Designing a nanobody against acyl-CoA-binding protein

The target is acyl-CoA-binding protein: MSDQSAFERARAESQSLPSKPDNMTLLKLYSLYKQGSEGDVTAERPGGFDFVGAAKYDAWAALKGKPQAEAQGEYVALVEQLKGG

The starting nanobody, numbered sequentially along the chain: QVQLVETGGGSVQAGDSLTLSCAASERLASFLSLGWYRQVPGKEREPVAALDVIDGRTNYADSVEGRFTISRDNAKNTMYLRMSSLKPEDTAVYYCAAIRLPNAFSDTRYWGQGTQVTVSS

Predicted complex (target, then binder):
């Protein structure tokens, strides 16, 4: 079993960080959370004028093949780092 | 707090060119997407052009492809819409827009007040 309670606790804590992370860090938080909770992305990349959705997709797709437990651990570590901020 | 201010609208003849400007109150790099929309009275606001801040990719509505160009000047915190070969169908209020992430799981879109473009035949 993954350490689901630490992962879920980090998700909640990520919403009350001492300062707002920059865009690239926010995309990293998004992608690690998605990889940790759902594994590899399976939907298609958004097109048209949805560049924000495409950026989120690209960040998640870059983690393809990363085990869920590893992504969860990296997510928790990143949130802990940002809490020191 | 984010403010977007459009300038450059006006009345022109078919075939003319105009350049719209949109000054942002914050660095353009703080957004993920920049764009232009337009609205004709009684219709929904529609996308015209968009720019991906990270990789510089652009997209255009079919009706303006080849005639309009979105661009930016990061030093001036300003995005632009260069409109050439204008047609009466391009008559609308033009709005600039920018999107940023307040956190990893949501996004916020900001709009300017709009600038009128009128193209006479």
């Amino acid at each position: 079993m993954s350490d689901q309670s630490a992962f879920e606790r980090a998700r909640a804590e990520s919403q009350s960080l001492p300062s707002k992370p920059d865009n690239m860090t926010l995309l990293k938080l998004y992608s690690l959370y998605k990889q940790g909770s759902e594994g590899d992305v399976t939907a298609e990349r958004p097109g048209g004028f949805d560049f924000v959705g495409a950026a989120k997709y690209d960040a998640w797709a870059a983690l393809k093949g990363k085990p869920q437990a590893e992504a969860q651990g990296e997510y928790v570590a990143l949130v802990e780092q940002l809490k020191g901020g | 707090q984010v403010q977007l201010v459009e300038t450059g609208g006006g009345s022109v003849q078919a075939g003319d060119s105009l350049t719209l400007s949109c000054a942002a109150s914050e660095r353009l790099a703080s957004f993920l997407s920049l764009g232009w929309y337009r609205q004709v009275p009684g219709k929904e606001r529609e996308p015209v052009a968009a720019l991906d801040v990270i990789d510089g990719r652009t997209n255009y509505a079919d009706s303006v492809e080849g005639r309009f160009t979105i661009s930016r000047d990061n030093a001036k915190n300003t995005m632009y819409l260069r409109m050439s070969s204008l047609k009466p169908e391009d008559t609308a209020v033009y709005y600039c827009a920018a999107i940023r992430l307040p956190n990893a799981f949501s996004d916020t879109r900001y709009w300017g007040q709009g600038t009128q473009v009128t193209v006479s035949s």

All structures and binding effects described here are computed predictions, and none has been measured.

Round 1. The nanobody takes F31->Y in CDR1 and N103->Y in CDR3, where the old residues graze target N23 and L26, respectively. Predicted binding is essentially unchanged. Y31 makes a backbone hydrogen bond to N23, and Y103 lies against target Q15, L17, K20 and P21, hydrogen-bonding to the L17 backbone. Losses at binder L101 and A104 may offset these gains. The start remains the running best.

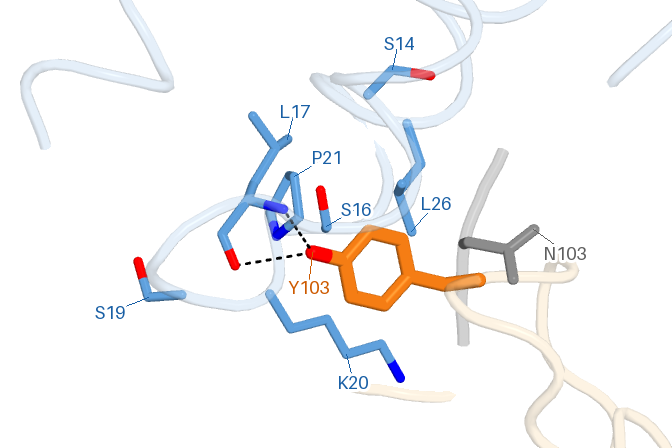
N103->Y, with the old side chain gray, the new one orange, and target residues including L17, K20 and P21 blue. Only one of the repeated predictions is pictured each time, with dashes for its possible hydrogen bonds; some don't hold up in repeat predictions, and the text doesn't count them.

Round 2. Two swaps in CDR2 come together, A50->F and N59->Y. A50 rests against target F49 and F51, while N59 touches F49 and hydrogen-bonds to the target's G48 backbone. The predicted effect is strongly negative, and both are dropped. No reliable bound arrangement emerges. Two added rings may overcrowd this patch, though either could be responsible.

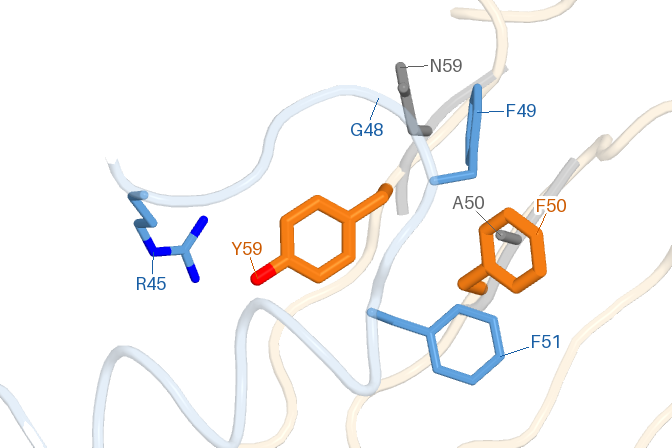
A50->F and N59->Y beside target G48, F49 and F51.

Round 3. F31->Y is now tried alone, again replacing a ring that only brushes target N23. Predicted binding stays about the same, so the start is retained. Y31 bonds to N23 through its backbone, and binder R100 meets target K20. The extra hydroxyl appears to offer little.

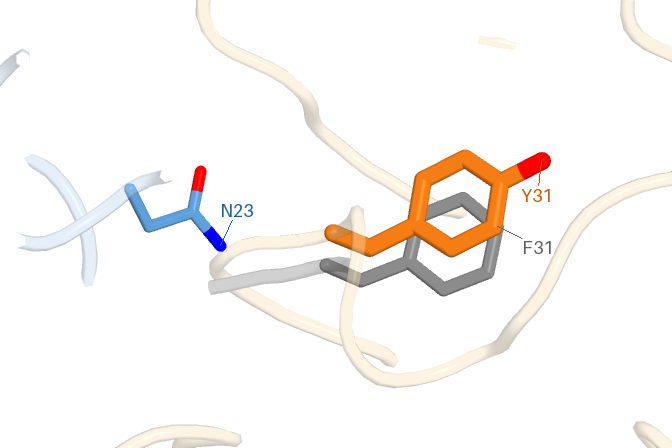
F31->Y near target N23.

Round 4. L32->M in CDR1 is paired with A104->S in CDR3. L32 contacts target N23 and V52, and A104 contacts target L26, L29 and Y30. Predicted binding is improved, and this becomes the running best. M32 also reaches target L27, while S104 trades its packing for a backbone hydrogen bond to target R11, as binder N103 gains one too. Flexible methionine may fit the nonpolar surface better, and serine may help reseat CDR3, but their contributions cannot be separated.

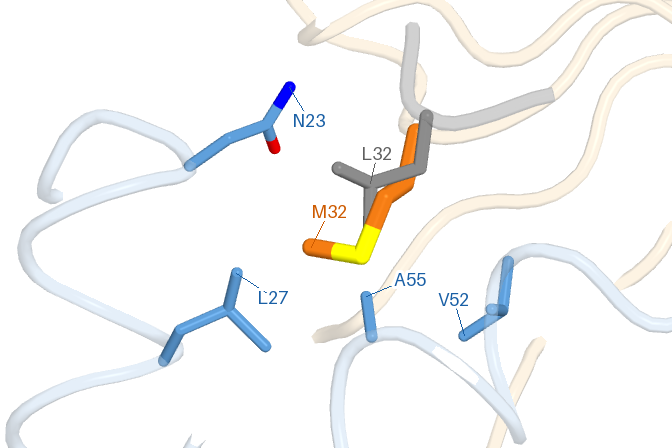
L32->M among target N23, L27, V52 and A55.

Round 5. S33->G replaces a CDR1 residue in light contact with target F51 and V52, and S104->A reverts the residue bonded to target R11. Predicted binding is greatly reduced, and neither is kept. G33 has no consistent partner. A104 packs against target L29 and Y30, but the bond to R11 goes, as do binder N103's bonds to target R11 and S14. Losing this network may be costly, or glycine may loosen CDR1.

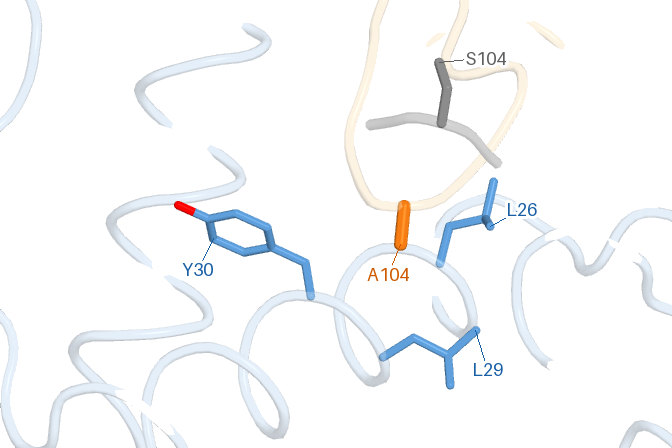
S104->A near target L26, L29 and Y30, with the old binder overlaid on the new pose.

Round 6. The swaps are S30->G in CDR1 and I54->Y in CDR2. S30 skims target K20 and N23, and I54 sits against target N23 and M24. Their predicted effect is negative, so both are discarded. G30 still skims N23, but Y54 packs only against M24. The ring may fit less snugly than isoleucine, although glycine's flexibility could also contribute.

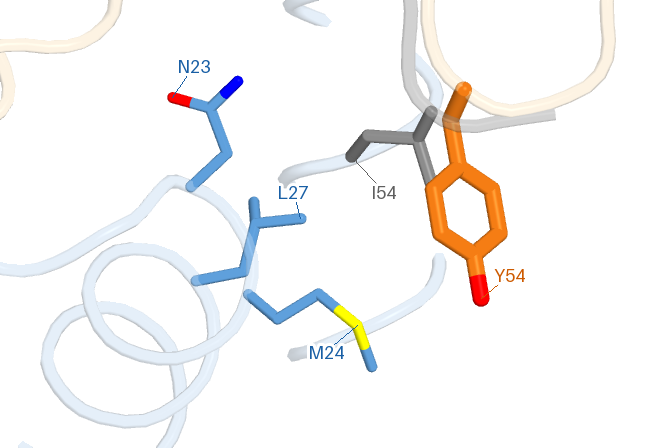
I54->Y beside target N23, M24 and L27.

Round 7. D107->H changes a CDR3 aspartate that forms a salt bridge with target K56, touches target V52 and lies near the like-charged target D50. Predicted binding is sharply reduced, and aspartate stays. H107 keeps only the V52 contact. The attraction to K56 probably outweighs any repulsion from D50, and a mostly neutral histidine cannot replace it.

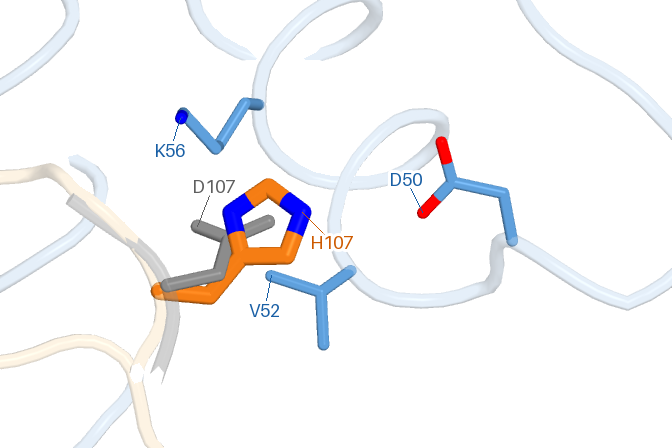
D107->H with target D50, V52 and K56.

Round 8. M32->W enlarges the side chain lying against target N23, L27 and V52. The predicted effect is large and negative, and the swap is rejected. W32 keeps those partners and adds target A55, yet binder A29 and F31 lose their backbone hydrogen bonds to N23, and binder I54 leaves target M24. The bulky ring seems to gain contact by displacing its neighbors.

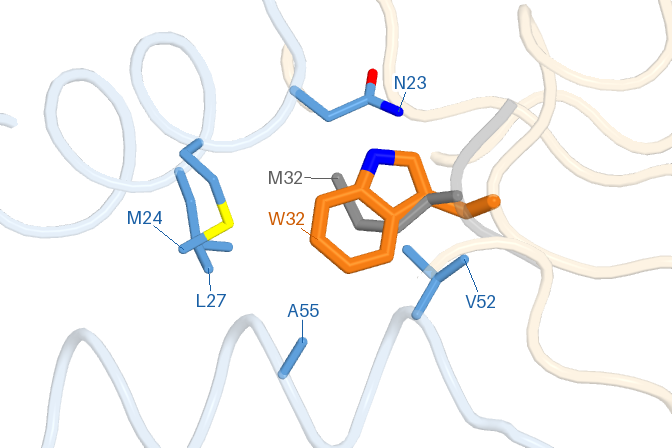
M32->W among target N23, M24, L27, V52 and A55.

Round 9. L51->P alters a CDR2 residue with only marginal contact to target F51. Predicted binding is much reduced, so leucine remains. P51 is equally peripheral, but binder V53 now meets target F51, V52 and A55, while binder A29 and I54 lose their hold on target N23 and M24, respectively. Proline's restricted backbone probably reshapes the loop.

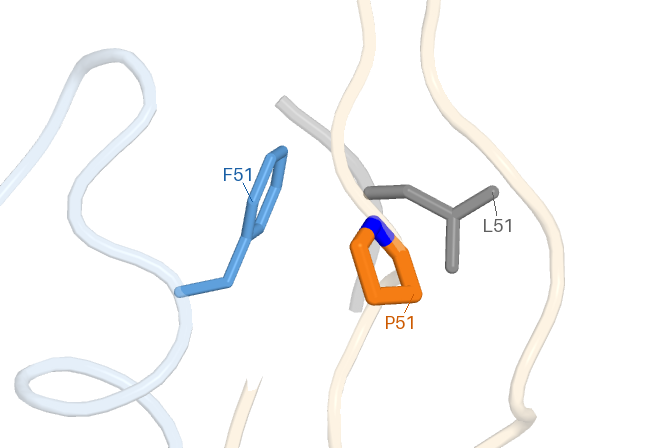
L51->P near target F51.

Round 10. F31->L is tried at a position whose backbone, in the running best, hydrogen-bonds to target N23. Predicted binding is reduced, and the swap is set aside. L31 preserves the bond, so the contacts do not explain the loss. The ring may support the shape of CDR1.

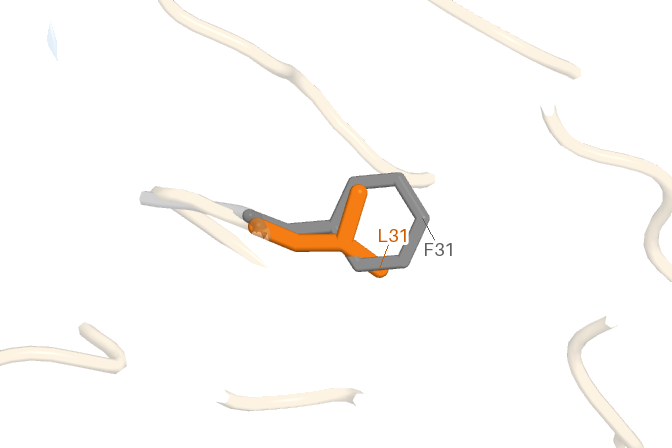
F31->L, with no target residue close enough to be drawn.

Round 11. CDR2 receives D52->E and T58->P. D52 packs against target F51, which T58 scarcely reaches. Together they have a strongly negative predicted effect and are dropped. Both contacts persist much as before, leaving the cause unclear. Proline may strain the strand, or the longer acid may sit poorly beside the aromatic ring.

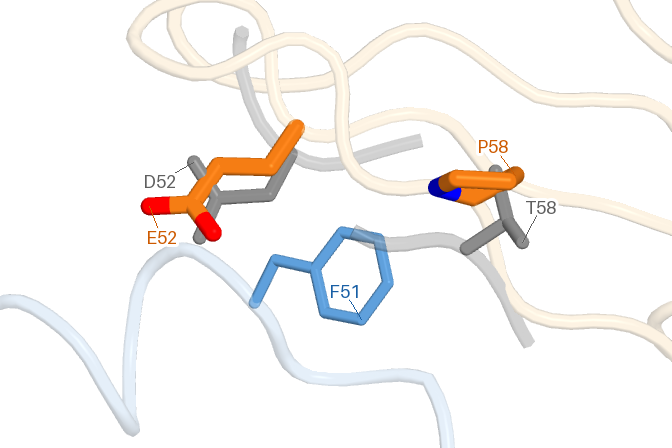
D52->E and T58->P around target F51.

Round 12. M32->D puts an acid where methionine touches target N23, L27 and V52. Predicted binding is heavily reduced, and methionine stays. The complex has no dependable predicted pose. Burying a charge against leucine and valine would strip it of water without supplying a partner, a likely reason for the loss.

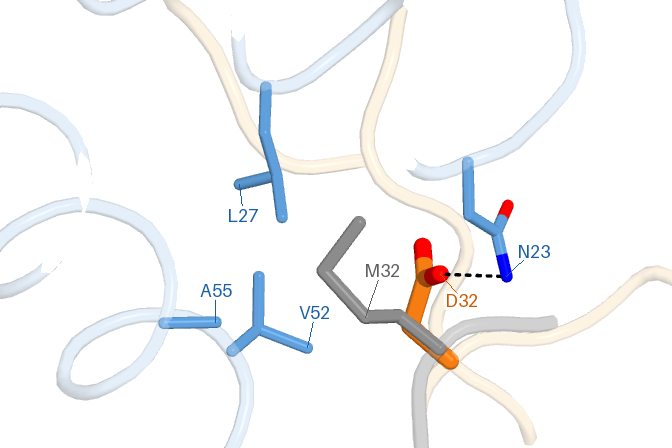
M32->D with target N23, L27, V52 and A55.

Round 13. F31->T places a small polar side chain on the backbone that bonds to target N23. The predicted effect is negative, so phenylalanine is retained. Again the bond survives. With tyrosine tolerated earlier and both leucine and threonine unfavorable, position 31 seems to prefer an aromatic ring, perhaps for structural support.

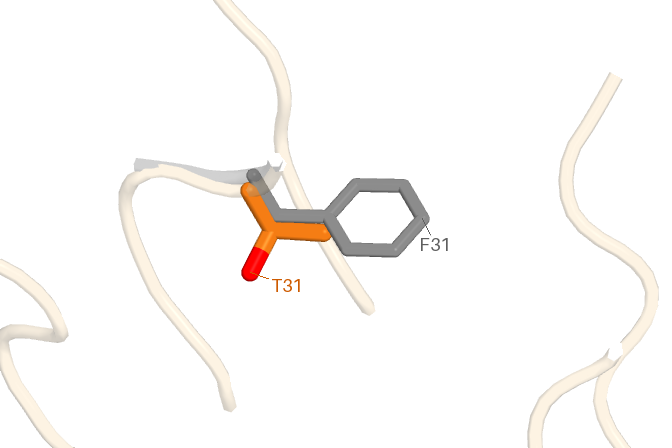
F31->T, with no target residue near enough to appear.

Round 14. D52->S shortens and neutralizes the CDR2 side chain that lies against target F51. Predicted binding is improved, and the swap joins M32 and S104 in the new running best. S52 keeps the same partner, so no new contact accounts for the gain. A small neutral group is probably easier to bury against a phenyl ring than a carboxylate, whether aspartate or glutamate.

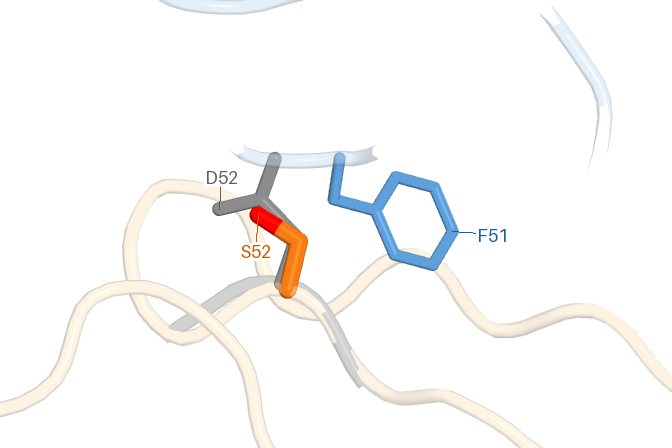
D52->S beside target F51.

Round 15. L101->I moves the branch point of a CDR3 side chain that touches target L26, L27 and K56. Predicted binding is greatly reduced, and leucine is kept. I101 retains only K56, and binder D107 loses contact with target V52. Shape evidently matters, since branching nearer the backbone seems to keep isoleucine from reaching the two target leucines.

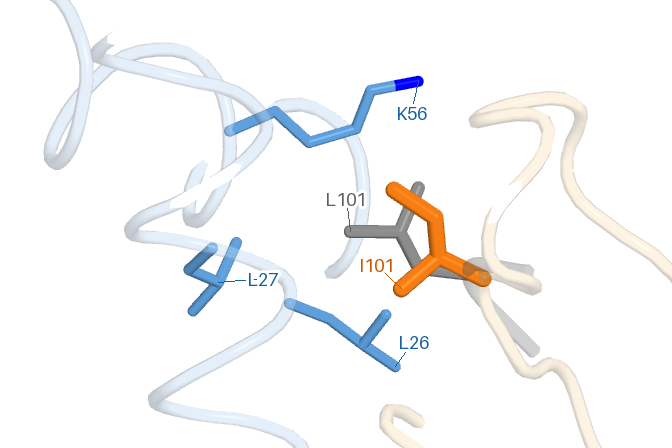
L101->I with target L26, L27 and K56.

Round 16. R57->A in CDR2 accompanies I99->D in CDR3. R57 touches target F51 and lies near the like-charged target R45, while I99 packs against target V52. Predicted binding is about unchanged, and the running best stands. A57 keeps F51 without the repulsion, but D99 hardly reaches V52, and binder L101, F105 and D107 each lose an interaction. A benefit and a cost may cancel, though neither swap is tested alone.

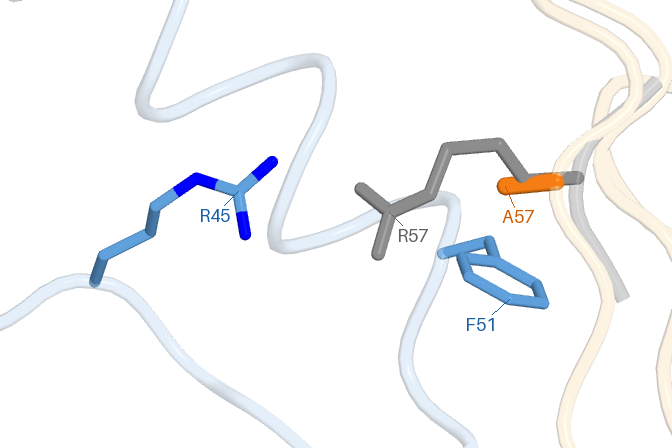
R57->A near target R45 and F51.

Round 17. S30->R and I99->P replace a CDR1 serine that grazes target N23 and the CDR3 isoleucine on target V52. The predicted effect is strongly negative, and both are discarded. R30 presses against target K20, bringing positive charges together. P99 still touches V52, but binder A50 loses target F49. Charge repulsion, a distorted CDR3 or both could be responsible.

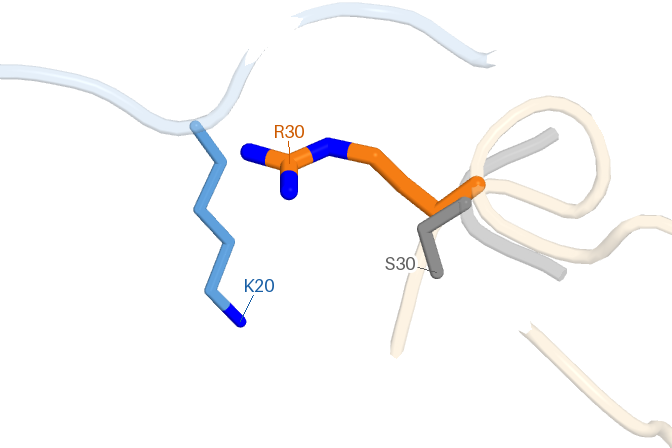
S30->R beside target K20.

The overall best design comes from round 14 and carries L32->M, D52->S and A104->S. Its predicted binding is greatly improved over the start, and its interface is modelled with confidence.

The final sequence: QVQLVETGGGSVQAGDSLTLSCAASERLASFMSLGWYRQVPGKEREPVAALSVIDGRTNYADSVEGRFTISRDNAKNTMYLRMSSLKPEDTAVYYCAAIRLPNSFSDTRYWGQGTQVTVSS

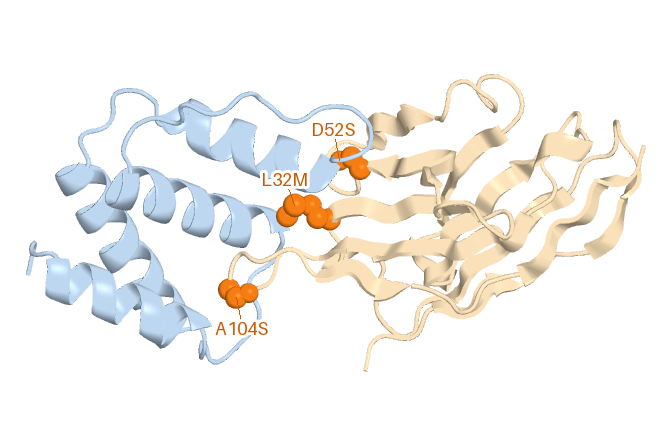
The final complex, with the target pale blue, the binder pale orange and the side chains that differ from the start as orange spheres.

The predictions favor a binder that covers this target's nonpolar surfaces with closely fitting side chains. Binder position 32 suits a flexible, nonpolar methionine against target L27 and V52, and position 101 suits leucine against target L26 and L27. Around target F49 and F51, the favored design has small neutral residues at binder 50 and 52, with N59 bonding to the target's G48 backbone. It also retains binder F105 against target R11, L29, Y30 and Y33, although that position is never varied.

Among polar interactions, the predictions favor aspartate at binder 107 to pair with target K56. The best design also keeps backbone hydrogen bonds from binder 29 and 31 to target N23, and from N103 and S104 to target R11. Binder 31 does best with an aromatic ring.

The changes to avoid, by these predictions, are tryptophan or an acid at binder 32, isoleucine at 101, proline at 51 and loss of the charge at 107. Evidence from paired swaps also cautions against large rings at 50, 54 and 59, glycine in CDR1, proline at 58 or 99, and a positive charge facing target K20.